The target was a Bet v I/Major latex protein domain-containing protein from Flavobacterium.

Target sequence: MGTEKQSVASQGIVNCNSSIIWQKLIEFGGTEKFVPELIERVVVEGTGIGSIRTIHIKGGGEIIEKLTSVNADKMEMKFIIISTPMPIQNYEGIFTVTHIDDTTCSVLFESIYNVLPEQKAEIYNVIKDFQTVFISNLDK

Starting antibody Fv, with heavy (HC) and light (LC) chains each numbered sequentially: VH: QVKLQQSGAEFVKAGASVKLSCKTSGYTLSIGAMHWVKQSPGQGLEWIGEISMRTDIINYNQKFKGKATLTVDKSSSTAYMHLNSLTSEDSAVYYCTSIGNMGASWGQGTTVTVSS VL: DIELTQSPLSLPVSLGDQASISCTSSQSVKNPFGLNMLHWYLQKPGQSPKLLIYTYNIRVSGVPDRFSGSGSGTDFTLKISRVEAADLGIYFCSQSVKKTVTFGGGTKLEIK

Predicted structure:
Amino acid sequence: MGTEKQSVASQGIVNCNSSIIWQKLIEFGGTEKFVPELIERVVVEGTGIGSIRTIHIKGGGEIIEKLTSVNADKMEMKFIIISTPMPIQNYEGIFTVTHIDDTTCSVLFESIYNVLPEQKAEIYNVIKDFQTVFISNLDK
Amino acid sequence: QVKLQQSGAEFVKAGASVKLSCKTSGYTLSIGAMHWVKQSPGQGLEWIGEISMRTDIINYNQKFKGKATLTVDKSSSTAYMHLNSLTSEDSAVYYCTSIGNMGASWGQGTTVTVSS
Amino acid sequence: DIELTQSPLSLPVSLGDQASISCTSSQSVKNPFGLNMLHWYLQKPGQSPKLLIYTYNIRVSGVPDRFSGSGSGTDFTLKISRVEAADLGIYFCSQSVKKTVTFGGGTKLEIK
Repeated sequence: MGTEKQSVASQGIVNCNSSIIWQKLIEFGGTEKFVPELIERVVVEGTGIGSIRTIHIKGGGEIIEKLTSVNADKMEMKFIIISTPMPIQNYEGIFTVTHIDDTTCSVLFESIYNVLPEQKAEIYNVIKDFQTVFISNLDK
Repeated sequence: QVKLQQSGAEFVKAGASVKLSCKTSGYTLSIGAMHWVKQSPGQGLEWIGEISMRTDIINYNQKFKGKATLTVDKSSSTAYMHLNSLTSEDSAVYYCTSIGNMGASWGQGTTVTVSS
Repeated sequence: DIELTQSPLSLPVSLGDQASISCTSSQSVKNPFGLNMLHWYLQKPGQSPKLLIYTYNIRVSGVPDRFSGSGSGTDFTLKISRVEAADLGIYFCSQSVKKTVTFGGGTKLEIK
């Protein structure tokens, strides 16, 4: 049984200036503050496109991600998962920050990946919850 | 999948130390943590610990703290386990293993035989 | 630490039989993602363990469809619908949800 493509998106309002949020995202670190219930520590190697982050999971294991695209004019960045304990393949994450006013922005977090059909519903919920928590803590 | 090649058998005296190796073939980026497992006579399996191949962050089974020391040489993509103050209770087969990306790789195992 | 209790310890079978192996955990094996991090391995004589089932119910690539994993709560089962000679050996369950990984005591699948 082969894997199937699945797409999950979450959007939220962040009570912080879009330039500040954009910088946090492209620095590629700080994820233990964004998803504190899951992430014990993040280690970033390099800067800009091609940088690698290693996310150490509470309870053990790690996720390794690579920053693949940065478009400052659109405030859009993309990254891929290189290694994960989750039963997914070919993951790409996409963040888009949209200016609202001096103290507020909108953040769209999109995830595209392959997953076994019998795991689609479970993994959808895992990814959706992760996206929601991540966005809700971006101003912290 | 990634292949793990372990060092050869060790025949050593009690009180000595040994350093076991586990060389990966291929991408260090695709391997997360390297785990070490002891298989005692009677075929029980015990987890010794894990080391991140990228960050050197280590988690030990408390039972093996002080007995085992895990290290990585990133340039050669090789993980190491040092076992000190060997006793007959340390005679076992030791495995390295990596789990992730919907799969797992196990080394072929290294037999350590400790004589008095 | 999470204890994993396997039963039976020895499972004699004839070729072509169905086999069922149980693994019970002393506490939840769900990781922070909500995934059951309970795995099944086969170790054949003279070989290293090989992963058969990842996250309780996913067959690893190349594993025959006669192998299936299932579970509910803390109780997990590996089934082999038609045992072949290549399936003989010792089966282990393992959990990787806490910092300390643990293994079940093993189940030897053997002829007769």

All structures and binding outcomes here were computational predictions, and none was measured.

Round 1 paired HC G32K in CDR-H1 with HC T55L in CDR-H2, and ranked far lower than the starting design. No reliable pose emerged. HC G32 had grazed target E62, I64 and S83, perhaps leaving little room for lysine. HC T55 had packed against target V43, T54 and H56 and hydrogen-bonded to H56, which a leucine side chain cannot do. Either change could have been responsible.

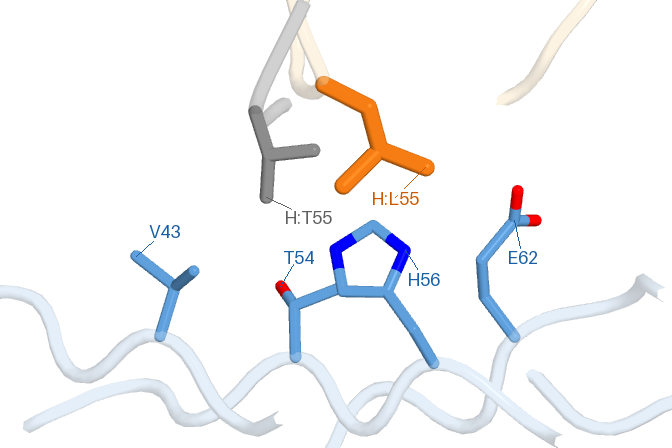
HC T55L beside target V43, T54, H56 and E62, with the old side chain gray, the new one orange and the target's residues blue. Dashes in these pictures mark polar contacts in a single prediction; some don't hold up in repeat predictions, and the text doesn't count them.

In round 2, HC G32R with HC R54K was predicted to be very harmful, and the model could not place the antibody with confidence. HC R54 had formed a salt bridge with target E45 and rested on I64. Lysine kept the charge with less reach, while arginine added bulk where glycine had none.

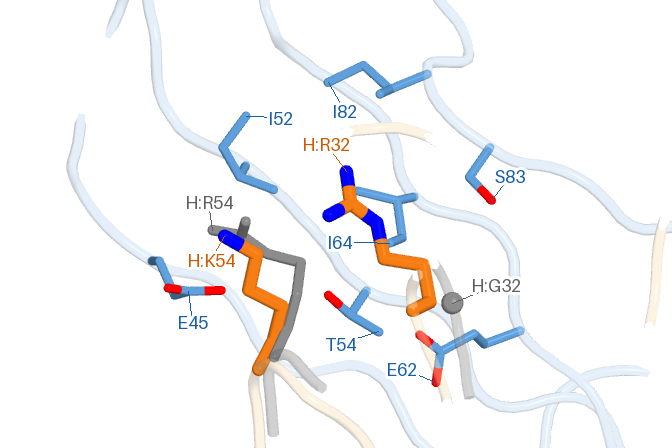
HC G32R and R54K laid onto the earlier pose, near target E45, E62, I64 and S83.

Round 3 combined HC G100H, LC F33L and LC Y54L, which together were predicted to be harmless but no help. The CDR-H3 histidine only brushed target S83 and T84. In CDR-L1, LC L33 kept target L38 and V126, and exchanged I57, I63 and M86 for F130. Framework residue LC L54 packed on target P87, giving up the tyrosine's packing and hydrogen bond at P85. Elsewhere, HC E50 bonded to the target G61 backbone and LC L35 reached V126. Gains and losses may have balanced, and the starting design remained the incumbent.

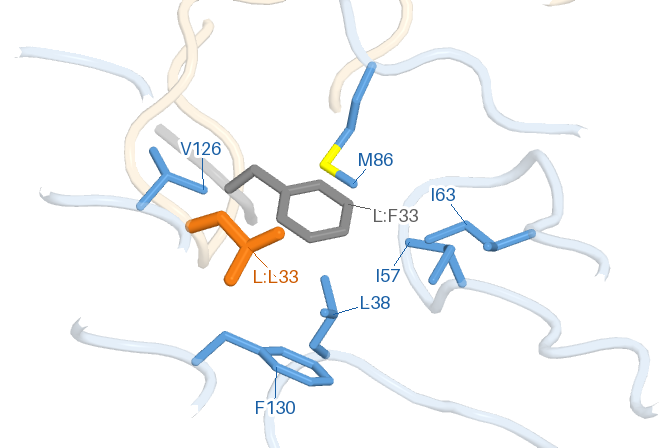
LC F33L among target L38, I57, I63, M86, V126 and F130.

HC I57Y and LC P32L, in round 4, ranked higher and gave a new incumbent. The CDR-H2 tyrosine kept the isoleucine's contact with target H56 but left R41. The CDR-L1 leucine stayed on target L38 and shifted from I57 to K58, while LC F33 lost target I63. Salt bridges appeared from HC D56 to target R41 and from HC K74 to target E45. The benefit may have come from this resettling of the interface.

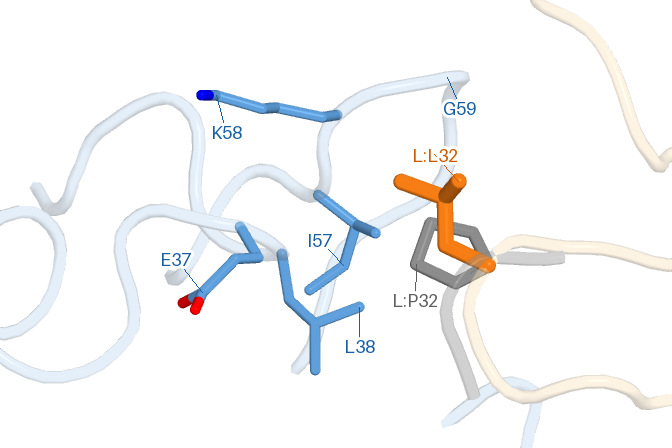
LC P32L beside target L38, I57 and K58.

Round 5 introduced HC L29H and HC S30R into CDR-H1, leaving the antibody much less likely to bind, by the model. It had no dependable pose. HC L29 had lain lightly against target I64 and I82, and the HC S30 backbone had bonded to target S83. Larger, more polar side chains may have unsettled the loop beside this hydrophobic patch.

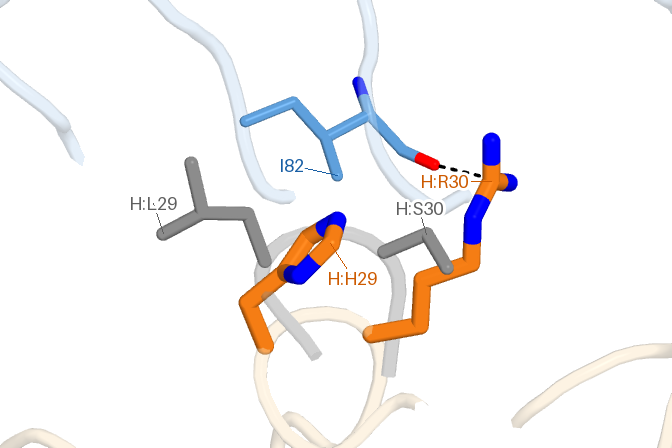
HC S30R and L29H near target I82.

The lone substitution of round 6, HC G100Q, was predicted to be helpful and was carried forward. Glycine had only skimmed target T84, whereas glutamine hydrogen-bonded to the target E62 backbone. HC Y27 also came to rest on target I82, although HC R54 left target I52 and HC N101 lost its bonds to the target I82 and T84 backbone. The flexible amide plausibly reached a partner that histidine had not in round 3.

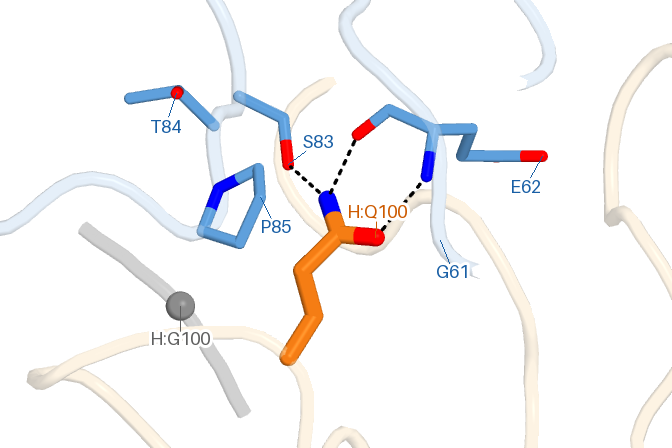
HC G100Q near target E62, S83, T84 and P85.

Round 7 tested HC R54Y with LC L35F and ranked lower than the incumbent. Tyrosine preserved the packing on target I64 but could not form the E45 salt bridge, and HC S52 lost its hydrogen bond to target E62. The CDR-L1 phenylalanine added target P87 and I123 to the leucine's M86 and E122, and HC N101 bonded to target S83. The polar losses in CDR-H2 may have outweighed these gains.

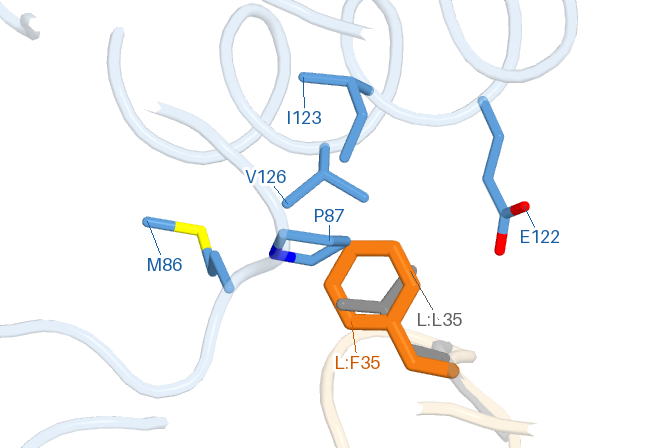
LC L35F against target M86, P87, E122 and I123.

For round 8, HC Q100L, LC F33I and LC Y54I were together predicted to be severely harmful, and no trustworthy complex resulted. They removed the glutamine's bond to target E62, the aromatic ring on target L38, M86 and V126, and the tyrosine's bond to target P85. Leucine had been tolerated at both LC positions, so the missing amide or isoleucine's branched shape were possible causes.

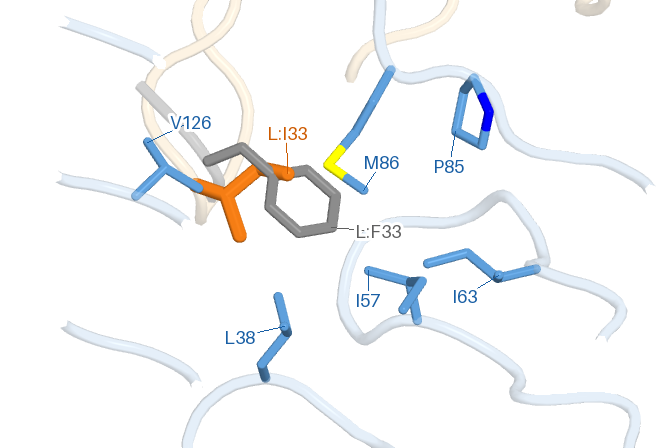
LC F33I near target L38, M86 and V126.

With LC F33Y and LC Y54D, the round 9 design was less likely to bind, by the model. LC Y33 packed on target L38, M86 and V126 just as phenylalanine had, while LC D54 made no lasting contact, abandoning target P85. Leucine there had at least found target P87, suggesting a need for nonpolar surface, though a hydroxyl in the hydrophobic patch around LC Y33 could also have been costly.

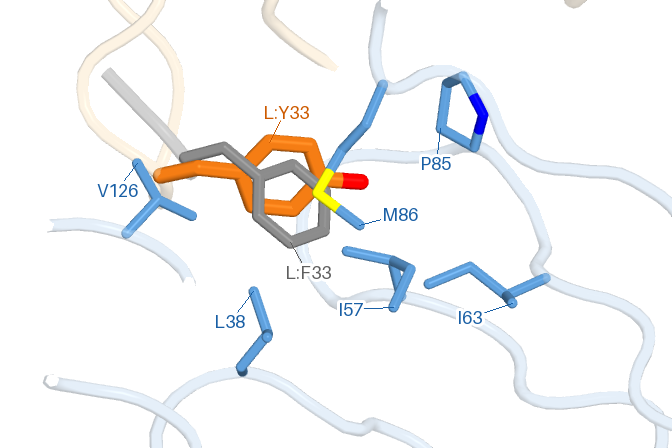
LC F33Y near target L38, M86 and V126.

Round 10 made LC S96L and LC T100I in CDR-L3, and the pair ranked higher, becoming the incumbent. Neither position touched the target consistently, before or after. Between them, however, LC K98 gained a backbone-to-backbone hydrogen bond with target G59. The hydrophobic side chains may have supported the loop's shape and so acted indirectly.

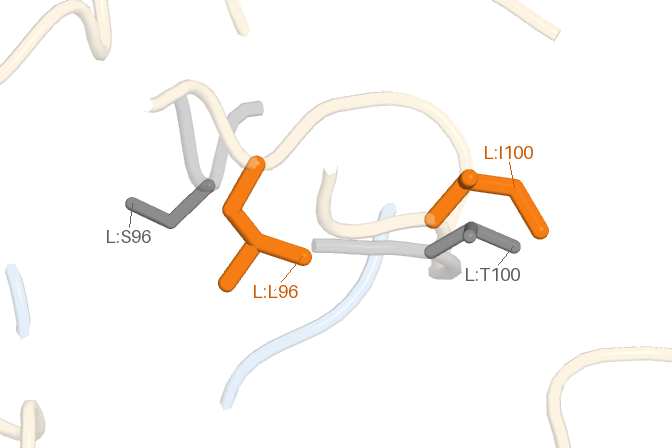
LC S96L and T100I, with no target residue close enough to be drawn.

HC I58T and LC V97L, in round 11, ranked about level with the incumbent and were not kept. HC position 58 in CDR-H2 stayed off the target, and LC position 97 in CDR-L3 still only brushed target G59. HC Y57, LC L35 and LC M37 gained packing on target R41, I123 and P85, respectively. Meanwhile HC R54 left target I64, and the salt bridge from HC D56 to target R41 broke.

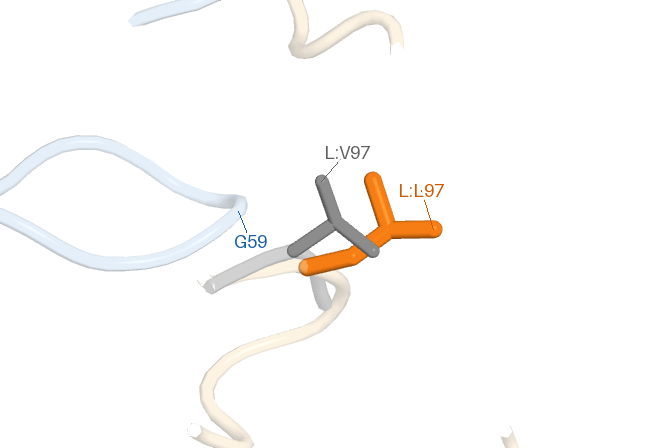
LC V97L beside target G59.

Round 12 brought HC L29I, HC D56G and HC I99V, a set that was more likely to bind, by the model, and replaced the incumbent. HC I29 kept target I82 and traded I64 for I52, remaining on hydrophobic ground. Glycine in CDR-H2 gave up the salt bridge to target R41, on which HC Y57 now packed. HC position 99 in CDR-H3 made no steady contact either way, but neighboring HC Q100 gained packing on target T84 and P85. A closer loop fit was plausible, though no single substitution could be credited.

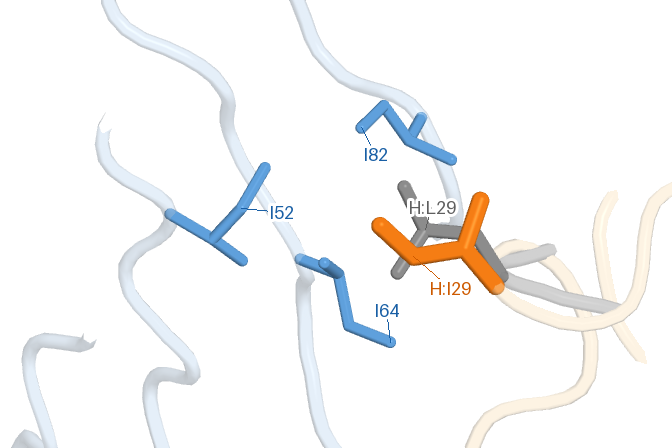
HC L29I beside target I52, I64 and I82.

In round 13, HC S52G with LC V97T was predicted to be harmful. Glycine lost the CDR-H2 serine's hydrogen bond to target E62, while LC T97 grazed target G59 as valine had. HC T55 left target H56 to bond with E62 and R41, HC Y57 reached target E40, and HC R54 slipped off target I64. The serine may have been holding this loop in position.

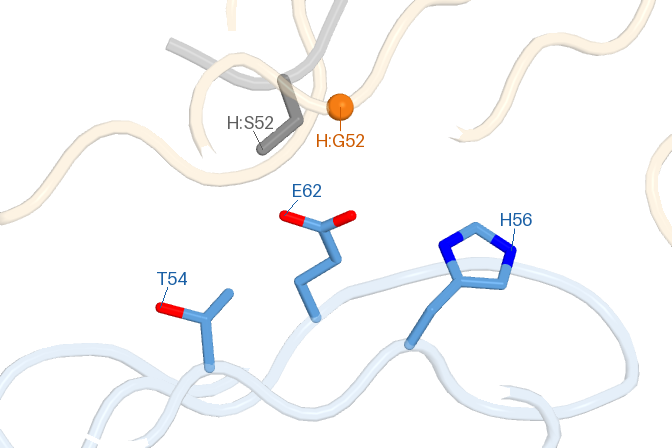
HC S52G near target T54, H56 and E62.

Round 14 combined HC G32P, HC M34I and HC R54I, and ranked far lower, without a credible pose. Proline constrained the CDR-H1 backbone near target E62, I64 and S83, and HC I54 could not pair with target E45. HC M34 had made no steady target contact, though replacing it could have disturbed the antibody's own packing. The effects could not be separated.

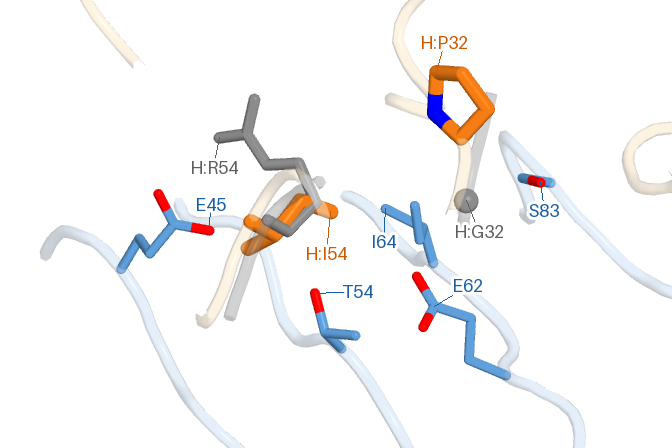
HC R54I and G32P laid onto the earlier pose, near target E45, E62, I64 and S83.

HC Y27I and HC S52A, in round 15, ranked lower than the incumbent. The CDR-H1 isoleucine lost the tyrosine's packing on target I82, and alanine merely brushed target H56 and E62. The HC A33 backbone bonded to target E62, but HC Q100 and HC N101 lost their packing on target P85 and S83, respectively. As in round 13, the missing serine hydroxyl was a plausible contributor.

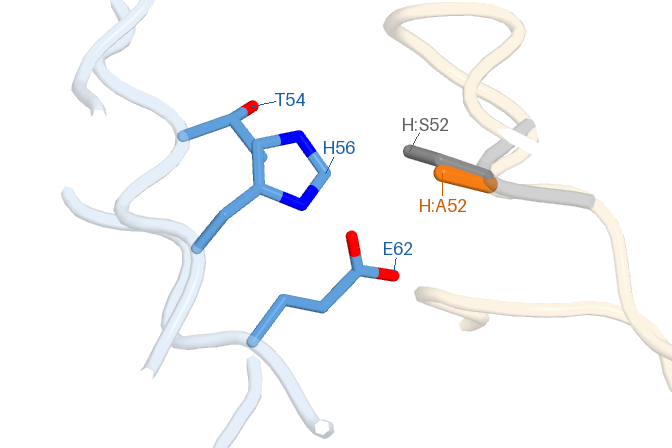
HC S52A near target T54, H56 and E62.

The best design overall came from round 12 and ranked far higher than the start, with a confidently predicted interface. It carried HC L29I, D56G, I57Y, I99V and G100Q, and LC P32L, S96L and T100I.

Final sequence: VH: QVKLQQSGAEFVKAGASVKLSCKTSGYTISIGAMHWVKQSPGQGLEWIGEISMRTGYINYNQKFKGKATLTVDKSSSTAYMHLNSLTSEDSAVYYCTSVQNMGASWGQGTTVTVSS VL: DIELTQSPLSLPVSLGDQASISCTSSQSVKNLFGLNMLHWYLQKPGQSPKLLIYTYNIRVSGVPDRFSGSGSGTDFTLKISRVEAADLGIYFCSQLVKKIVTFGGGTKLEIK

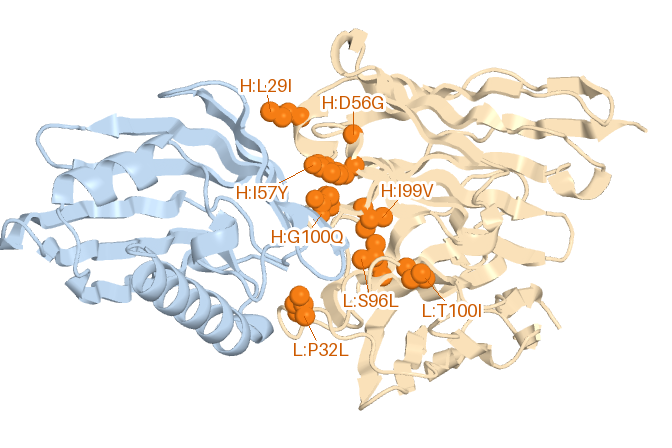
The final complex, with the target pale blue, the binder pale orange and side chains that differ from the start as orange spheres.

The predictions favored polar partners along the target's strands: HC R54 and K74 for target E45, HC S52 for target E62, HC T55 for target H56 and LC K99 for target E40. The clearest single gain was glutamine at HC position 100, which ended up bonding to target E62 and S83, while HC N101 again bonded to the target I82 and T84 backbone. LC K98 and K99 held target G59 through their backbones, possibly helped by hydrophobic neighbors.

Elsewhere the model favored nonpolar or aromatic side chains. HC Y27 and I29 covered target I82, HC Y57 lay on target R41 and H56, and LC L32 and F33 met target L38. LC L35, LC Y54, LC I58 and HC M102 packed around the target's P85 to P87 loop.

The changes to avoid, all inferred from combined substitutions, were bulky or rigid replacements for HC G32, large polar residues at HC positions 29 and 30, aspartate at LC position 54, and loss of HC S52, R54 or Q100.